# Nanobody substitutions against a DUF3717 protein

The target is a DUF3717 domain-containing protein from Burkholderiaceae.

Target sequence: MPSDTYSISELEIAINYWRERFPSRGDELALCPEASALATLYASMIVHAQQTFSFQEQNGRVRAALDAAYEVLQR

Starting nanobody, numbered sequentially along the chain: QVQLVESGGGLVQPGRSLRLSCAASGYTLSGGFIAWYRQAPGKQRELVASISPDGDTAYADSVKGRFTISRDNGKNTVYLQMNSLKPEDTAVYYCNVFLRDYWGQGTQVTVSS

A model of the two together, with the target as the first chain:
Amino acid sequence: MPSDTYSISELEIAINYWRERFPSRGDELALCPEASALATLYASMIVHAQQTFSFQEQNGRVRAALDAAYEVLQR
Amino acid sequence: QVQLVESGGGLVQPGRSLRLSCAASGYTLSGGFIAWYRQAPGKQRELVASISPDGDTAYADSVKGRFTISRDNGKNTVYLQMNSLKPEDTAVYYCNVFLRDYWGQGTQVTVSS
Repeated sequence: MPSDTYSISELEIAINYWRERFPSRGDELALCPEASALATLYASMIVHAQQTFSFQEQNGRVRAALDAAYEVLQR
Repeated sequence: QVQLVESGGGLVQPGRSLRLSCAASGYTLSGGFIAWYRQAPGKQRELVASISPDGDTAYADSVKGRFTISRDNGKNTVYLQMNSLKPEDTAVYYCNVFLRDYWGQGTQVTVSS
């Protein structure tokens, strides 16, 4: 069973997975919904110097985005 | 590539306020995840404040309660209101799309008596 605890590095990897899968095109300022949800968590972690987070404590959008990324990347 | 242009920096005395502006021409900021960063001489660039497309904000502890990030979609501009400025806030300030890895010139803020 994968750990419930994710590192900030694992979050960065998942964000980059979504950014690479759905890169910005004519609107370079937009992130896809999955990358945006993960980036919101990431910004909070950075400003609070958090190194880890609990998967089960996150909302469904974050959990789905992590699961889909790591299904491909194999955590 | 979209260029975001920072403005509003300057030399001010401690305790005063400045408002920084972040604008893009030809592109809409309303859907953007925008952040302000700063870099003091000899230090790494640090995240100061961010605003998500949905309006969620985050602030570094060192500026929380003093700085406010906001978005005015009518003016296609993101602001950083900086109140109660301290010498430690002296830095070049950059706005950027969050997680984007290229940078403009920034705007210098110097807080000194």

All structures and binding changes here come from a model's prediction of each variant's interface, not from measurement.

1. Problem: What does F33L/L99K, in CDR1 and CDR3, do? Solution: Predicted binding is sharply reduced. The parent's Phe33 lies against target Leu31, Ala39, Thr40 and Ala43, while its Leu99 meets target Ile15, Arg19 and Tyr42. The variant has no reliable placement, so the responsible substitution is unclear.

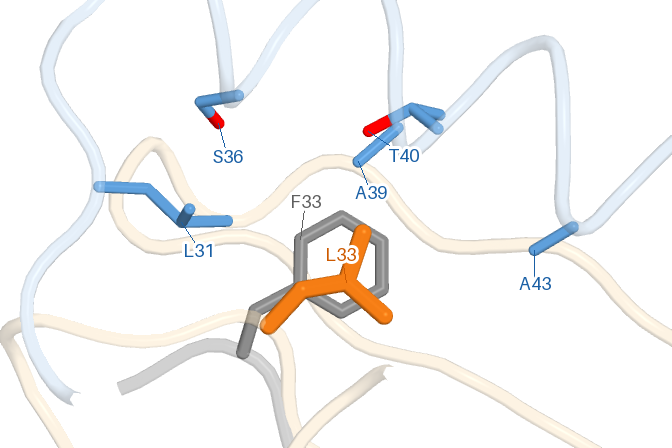
F33L, old side chain gray and new orange, with target Leu31, Ala39, Thr40 and Ala43 in blue. Each close-up shows one of several predicted models, with close polar atoms joined by dashes; the text follows the consensus of the predictions, so the two can differ.

2. Problem: How does S52F/R100P, in CDR2 and CDR3, fare? Solution: It comes out far behind in the prediction. Ser52 only grazes target Thr40, as Arg100 does target Arg19. The new pose is uncertain, but phenylalanine may crowd the interface, or proline may distort CDR3.

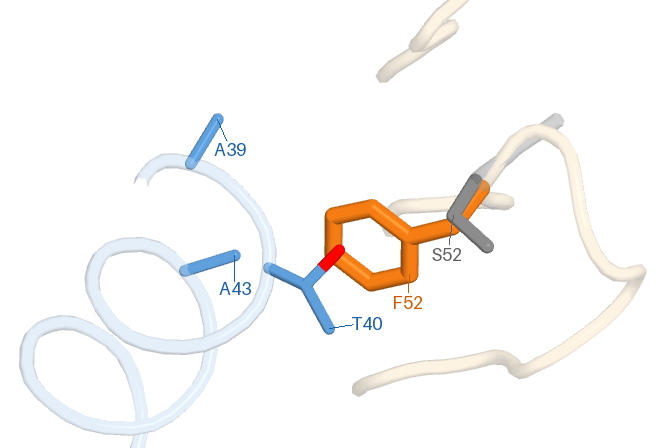
S52F overlaid on the parent's pose, near target Ala39, Thr40 and Ala43.

3. Problem: What about D56L/F98W, also in CDR2 and CDR3? Solution: It is predicted to weaken binding greatly. Asp56 hardly reaches target Thr40, whereas Phe98 rests on target Ala39, Tyr42 and Ala43. Tryptophan may be too large there, though no dependable pose confirms this.

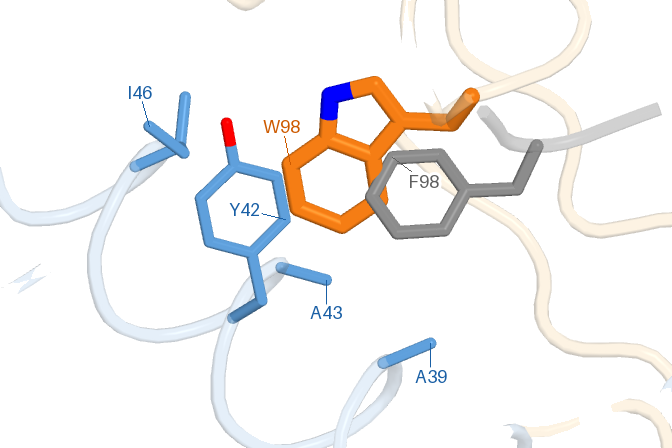
F98W beside target Ala39, Tyr42, Ala43 and Ile46.

4. Problem: What happens with V97F/F98I in CDR3? Solution: Predicted binding is essentially unchanged. Phe97 keeps valine's contact with target Leu29, while Ile98 holds target Tyr42 but releases Ala39 and Ala43. Binder Leu29 also loses contact. New links from Tyr27 to target Asp27 and Leu99 to target Glu12 may compensate.

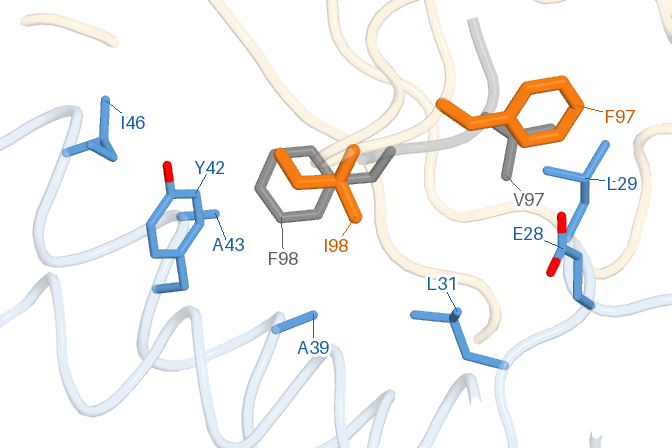
V97F/F98I with target Leu29, Ala39, Tyr42 and Ala43.

5. Problem: How does Y27N/F98K, in CDR1 and CDR3, compare? Solution: It brings a large predicted loss. Tyr27 only brushes target Gly26 and Leu29. The model cannot place the variant confidently, but charged lysine plausibly suits Phe98's largely nonpolar site poorly.

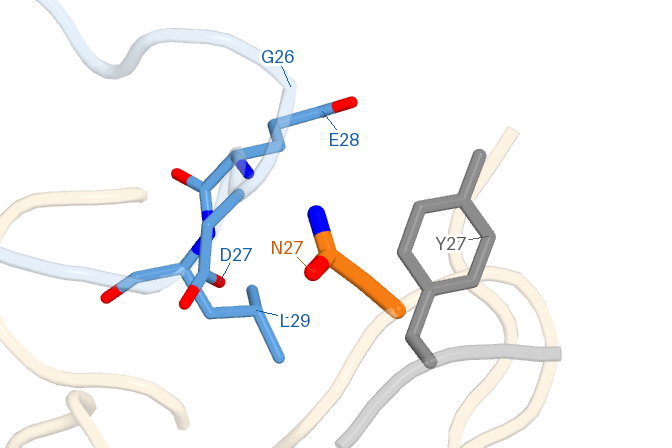
Y27N near target Gly26, Asp27 and Leu29.

6. Problem: What does G32A/D56G, in CDR1 and CDR2, change? Solution: The variant is predicted to bind more weakly. In the parent, Gly32 skims target Leu29 and Asp56 skims target Thr40. These faint contacts do not explain the result, and the new pose is unreliable.

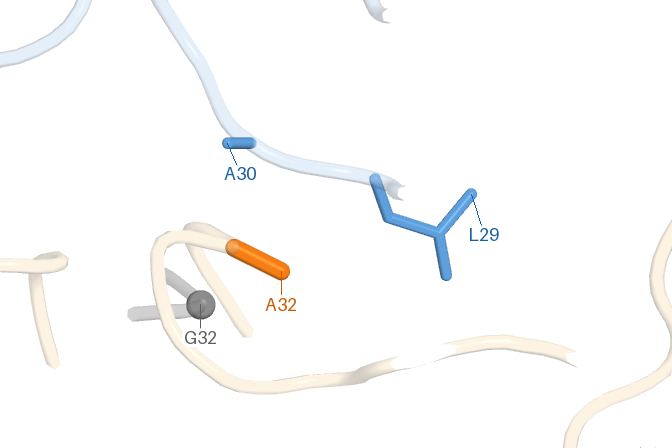
G32A beside target Leu29 and Ala30.

7. Problem: How about P53N/F98L, in CDR2 and CDR3? Solution: Predicted binding is reduced. Asn53 hydrogen-bonds to target Ser36, which proline scarcely touched, and Leu98's backbone bonds to target Arg19. However, Leu98 loses target Ala43, framework Leu47 loses target Val47, and binder Leu29 disengages. The lost packing may outweigh the added bonds.

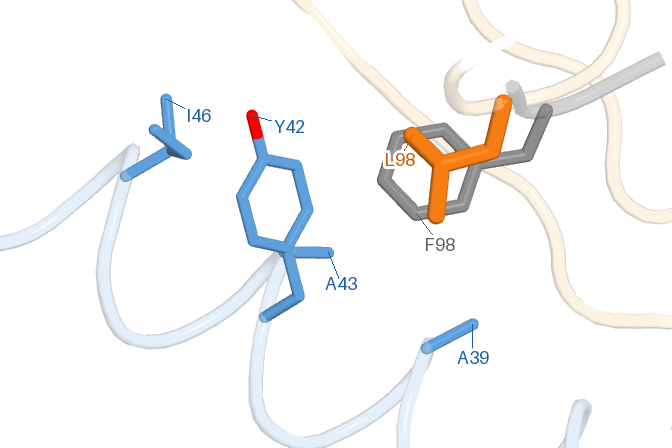
F98L with target Ala39, Tyr42 and Ala43.

8. Problem: Where does D56G/L99Y land? Solution: Far behind in the prediction, with no trustworthy pose. The other D56G variant lost less, hinting that bulky tyrosine fits badly where Leu99 met target Ile15, Arg19 and Tyr42.

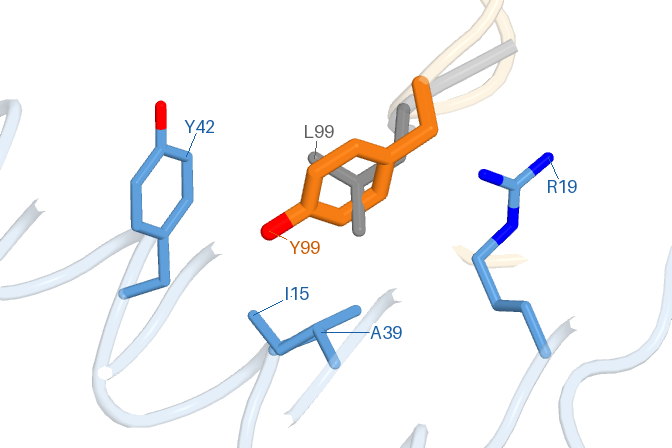
L99Y among target Ile15, Arg19 and Tyr42.

9. Problem: What is the effect of T28K/A58V, in CDR1 and CDR2? Solution: Predicted binding is improved, and this variant becomes the parent. Val58 sits against target Ala43 and Val47, which alanine barely reached. Lys28 replaces threonine's glancing contact with a backbone-to-backbone hydrogen bond to target Asp27. Phe98 gains target Ile46, although binder Leu29 loses contact. Better nonpolar filling and loop pairing could both contribute.

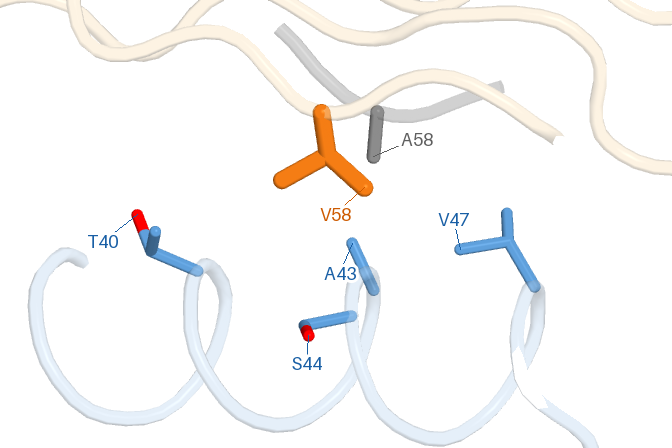
A58V facing target Ala43 and Val47.

10. Problem: What does G31S/V58I, in CDR1 and CDR2, bring? Solution: A predicted loss. Ile58 adds target Thr40 and Ser44 to valine's contacts, but Ser31 retains only a light touch on target Ala30, where glycine also grazed Leu29 and Leu31. Serine may disturb the loop's fit, or isoleucine may overfill its site.

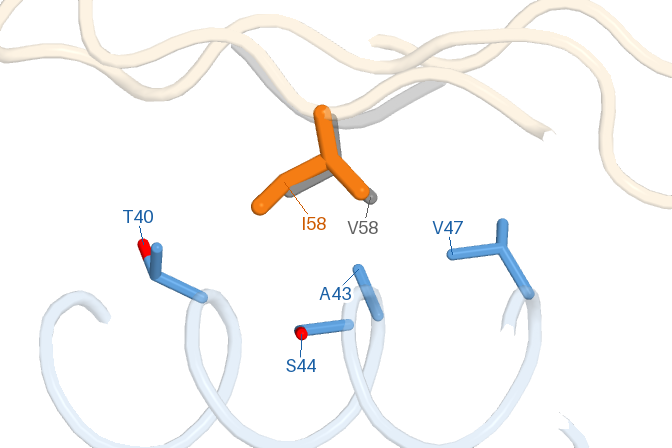
V58I with target Thr40, Ala43, Ser44 and Val47.

11. Problem: How does F33Y/S52R, in CDR1 and CDR2, perform? Solution: It is predicted to bind much more weakly. Phe33 lay against target Leu31, Ala39 and Thr40, with Ser52 just reaching target Ser36 and Thr40. Enlarging both may crowd this helix, though the variant's placement is uncertain.

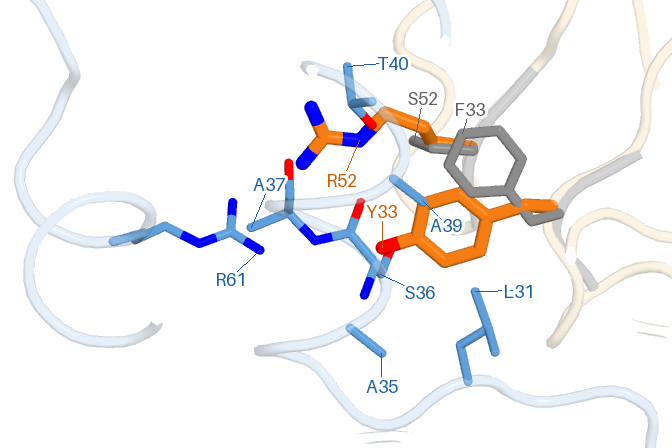
F33Y/S52R overlaid on the parent's pose, near target Leu31, Ser36, Ala39 and Thr40.

12. Problem: And F33Y/F98L? Solution: Predicted binding is greatly reduced. Tyr33 keeps phenylalanine's contacts, adds target Ser36 and hydrogen-bonds to target Thr40, while Leu98 gives up target Ala43 and Ile46. Both F98L variants fall behind despite new hydrogen bonds, suggesting lost packing matters, although Tyr33 may also contribute.

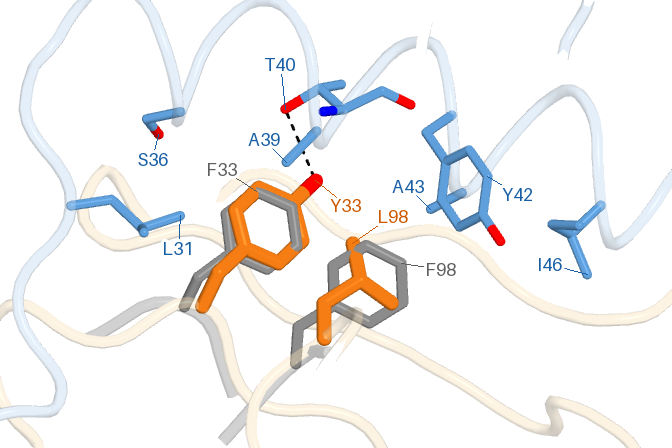
F33Y/F98L with target Leu31, Thr40, Tyr42, Ala43 and Ile46.

13. Problem: What follows from Y27K/G31W in CDR1? Solution: It is predicted to weaken binding. Lys27 keeps tyrosine's contact with target Leu29 but loses target Asp27. Trp31 leans on target Ala30 alone, without glycine's light contacts on either side. As with serine, a side chain at 31 may hinder close approach.

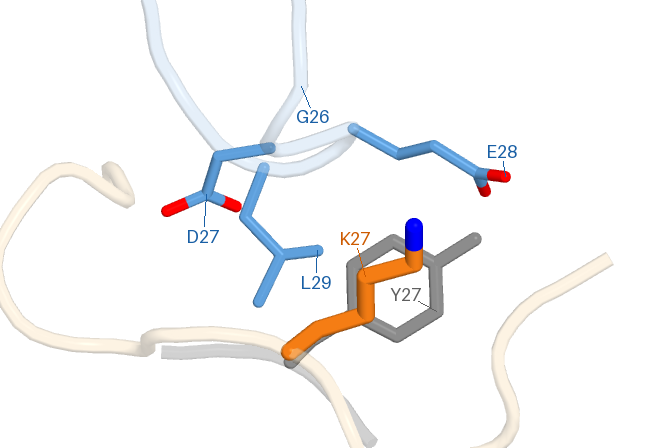
Y27K beside target Asp27 and Leu29.

14. Problem: What does F33P/Y59P, in CDR1 and CDR2, do? Solution: The predicted loss is large, and no convincing pose emerges. The ring that covered target Leu31, Ala39 and Thr40 is gone. Tyr59 hardly touched target Val47, but proline at either position could disrupt the nanobody's backbone.

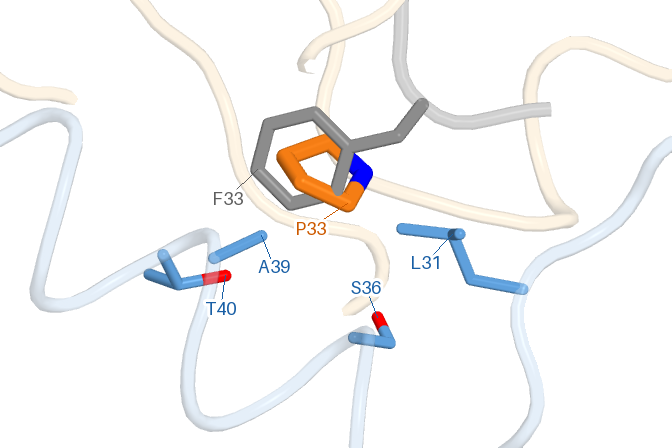
F33P near target Leu31, Ala39 and Thr40.

15. Problem: How does S50L/F98Y, in CDR2 and CDR3, fare? Solution: It comes out well behind in the prediction. Leu50 firms up serine's faint contact with target Ala43, but Tyr98 loses target Ala39 and Ile46, and framework Val2 leaves target Leu29. The hydroxyl or the bulkier leucine may shift the fit.

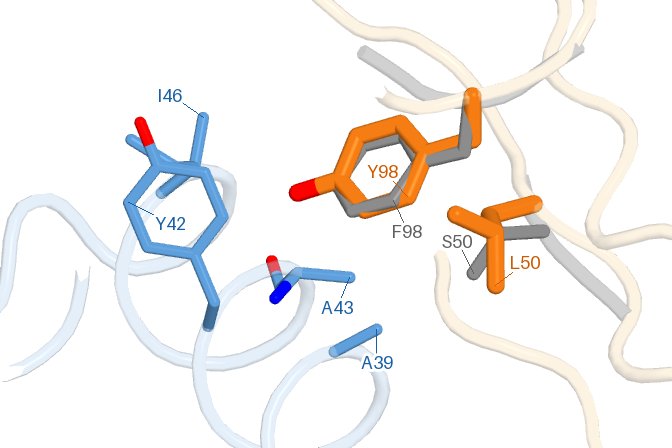
S50L/F98Y with target Ala39, Tyr42, Ala43 and Ile46.

16. Problem: What happens with Y27K/L99K? Solution: It is predicted to strengthen binding and becomes the parent. Lys27 retains target Asp27 and Leu29 and adds a hydrogen bond to the backbone of target Gly26. Lys99 trades target Ile15 and Tyr42 for Arg19, while Phe98 picks up Ile15 and releases Ala43 and Ile46. Both lysines appeared in losing variants, so those losses may reflect their partners, F33L and G31W, or a different context.

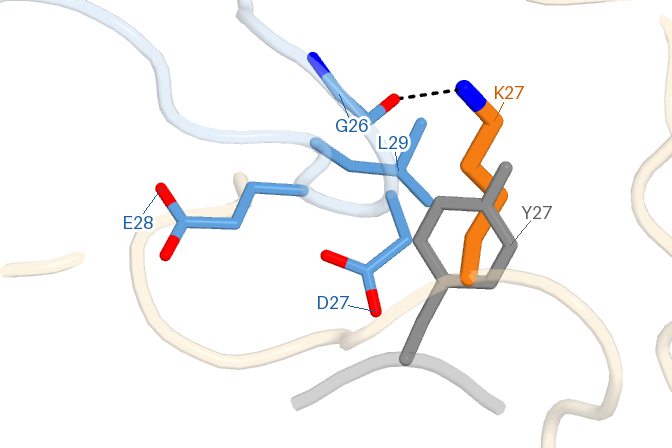
Y27K with target Gly26, Asp27 and Leu29.

17. Problem: What about G32A/P53G, in CDR1 and CDR2? Solution: It comes out ahead in the prediction and is kept. Ala32 rests on target Leu29, which glycine only skimmed. Gly53 largely gives up proline's contact with target Ser36, and Phe33 regains target Ala43. A more flexible CDR2 may let CDR1 settle closer. G32A fell behind with D56G on the starting parent, so alanine cannot take sole credit.

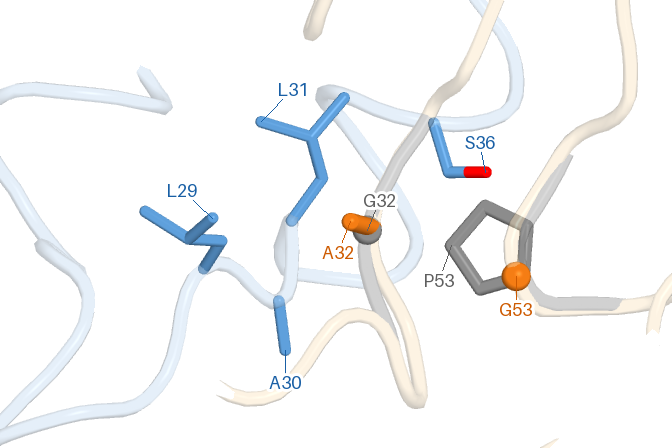
G32A/P53G with target Leu29, Ala30 and Ser36.

The best design carries Y27K/T28K/G32A/P53G/A58V/L99K. Its modelled interface is confident, and it is predicted to bind much more tightly than the start.

Final sequence: QVQLVESGGGLVQPGRSLRLSCAASGKKLSGAFIAWYRQAPGKQRELVASISGDGDTVYADSVKGRFTISRDNGKNTVYLQMNSLKPEDTAVYYCNVFKRDYWGQGTQVTVSS

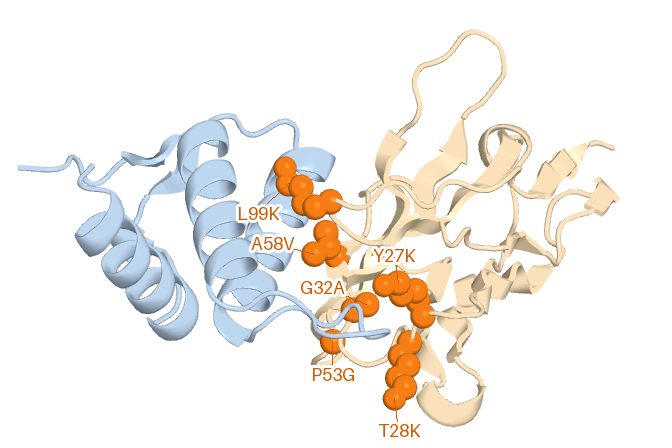
The final complex, target pale blue and binder pale orange, with substituted side chains as orange spheres.

What does this target want? The predictions favor nonpolar side chains along its Ala39 to Val47 helical face. Binder Phe33 covers Ala39, Thr40 and Ala43, Phe98 reaches Ile15, Ala39 and Tyr42, and Leu47 and Val58 meet Ala43 and Val47. Every variant replacing Phe33 falls far behind in the prediction, and none replacing Phe98 comes out ahead, though all carry a second substitution.

At the target's Gly26 to Leu31 loop, the predictions favor a close fit. Binder Lys28 and Gly31 pair backbone to backbone with it, while Lys27, Ala32, Val97 and Tyr102 surround target Leu29. Polar contacts complete the final model: binder Lys99 and Asp54 form salt bridges with target Glu12 and Arg61, respectively, and binder Asp61 hydrogen-bonds to target His48.

With the same caution about paired substitutions, the predictions favor avoiding a side chain at binder position 31, bulk at 50 and 52, tyrosine at 99, new prolines, and hydrogen bonds gained at the expense of nonpolar packing.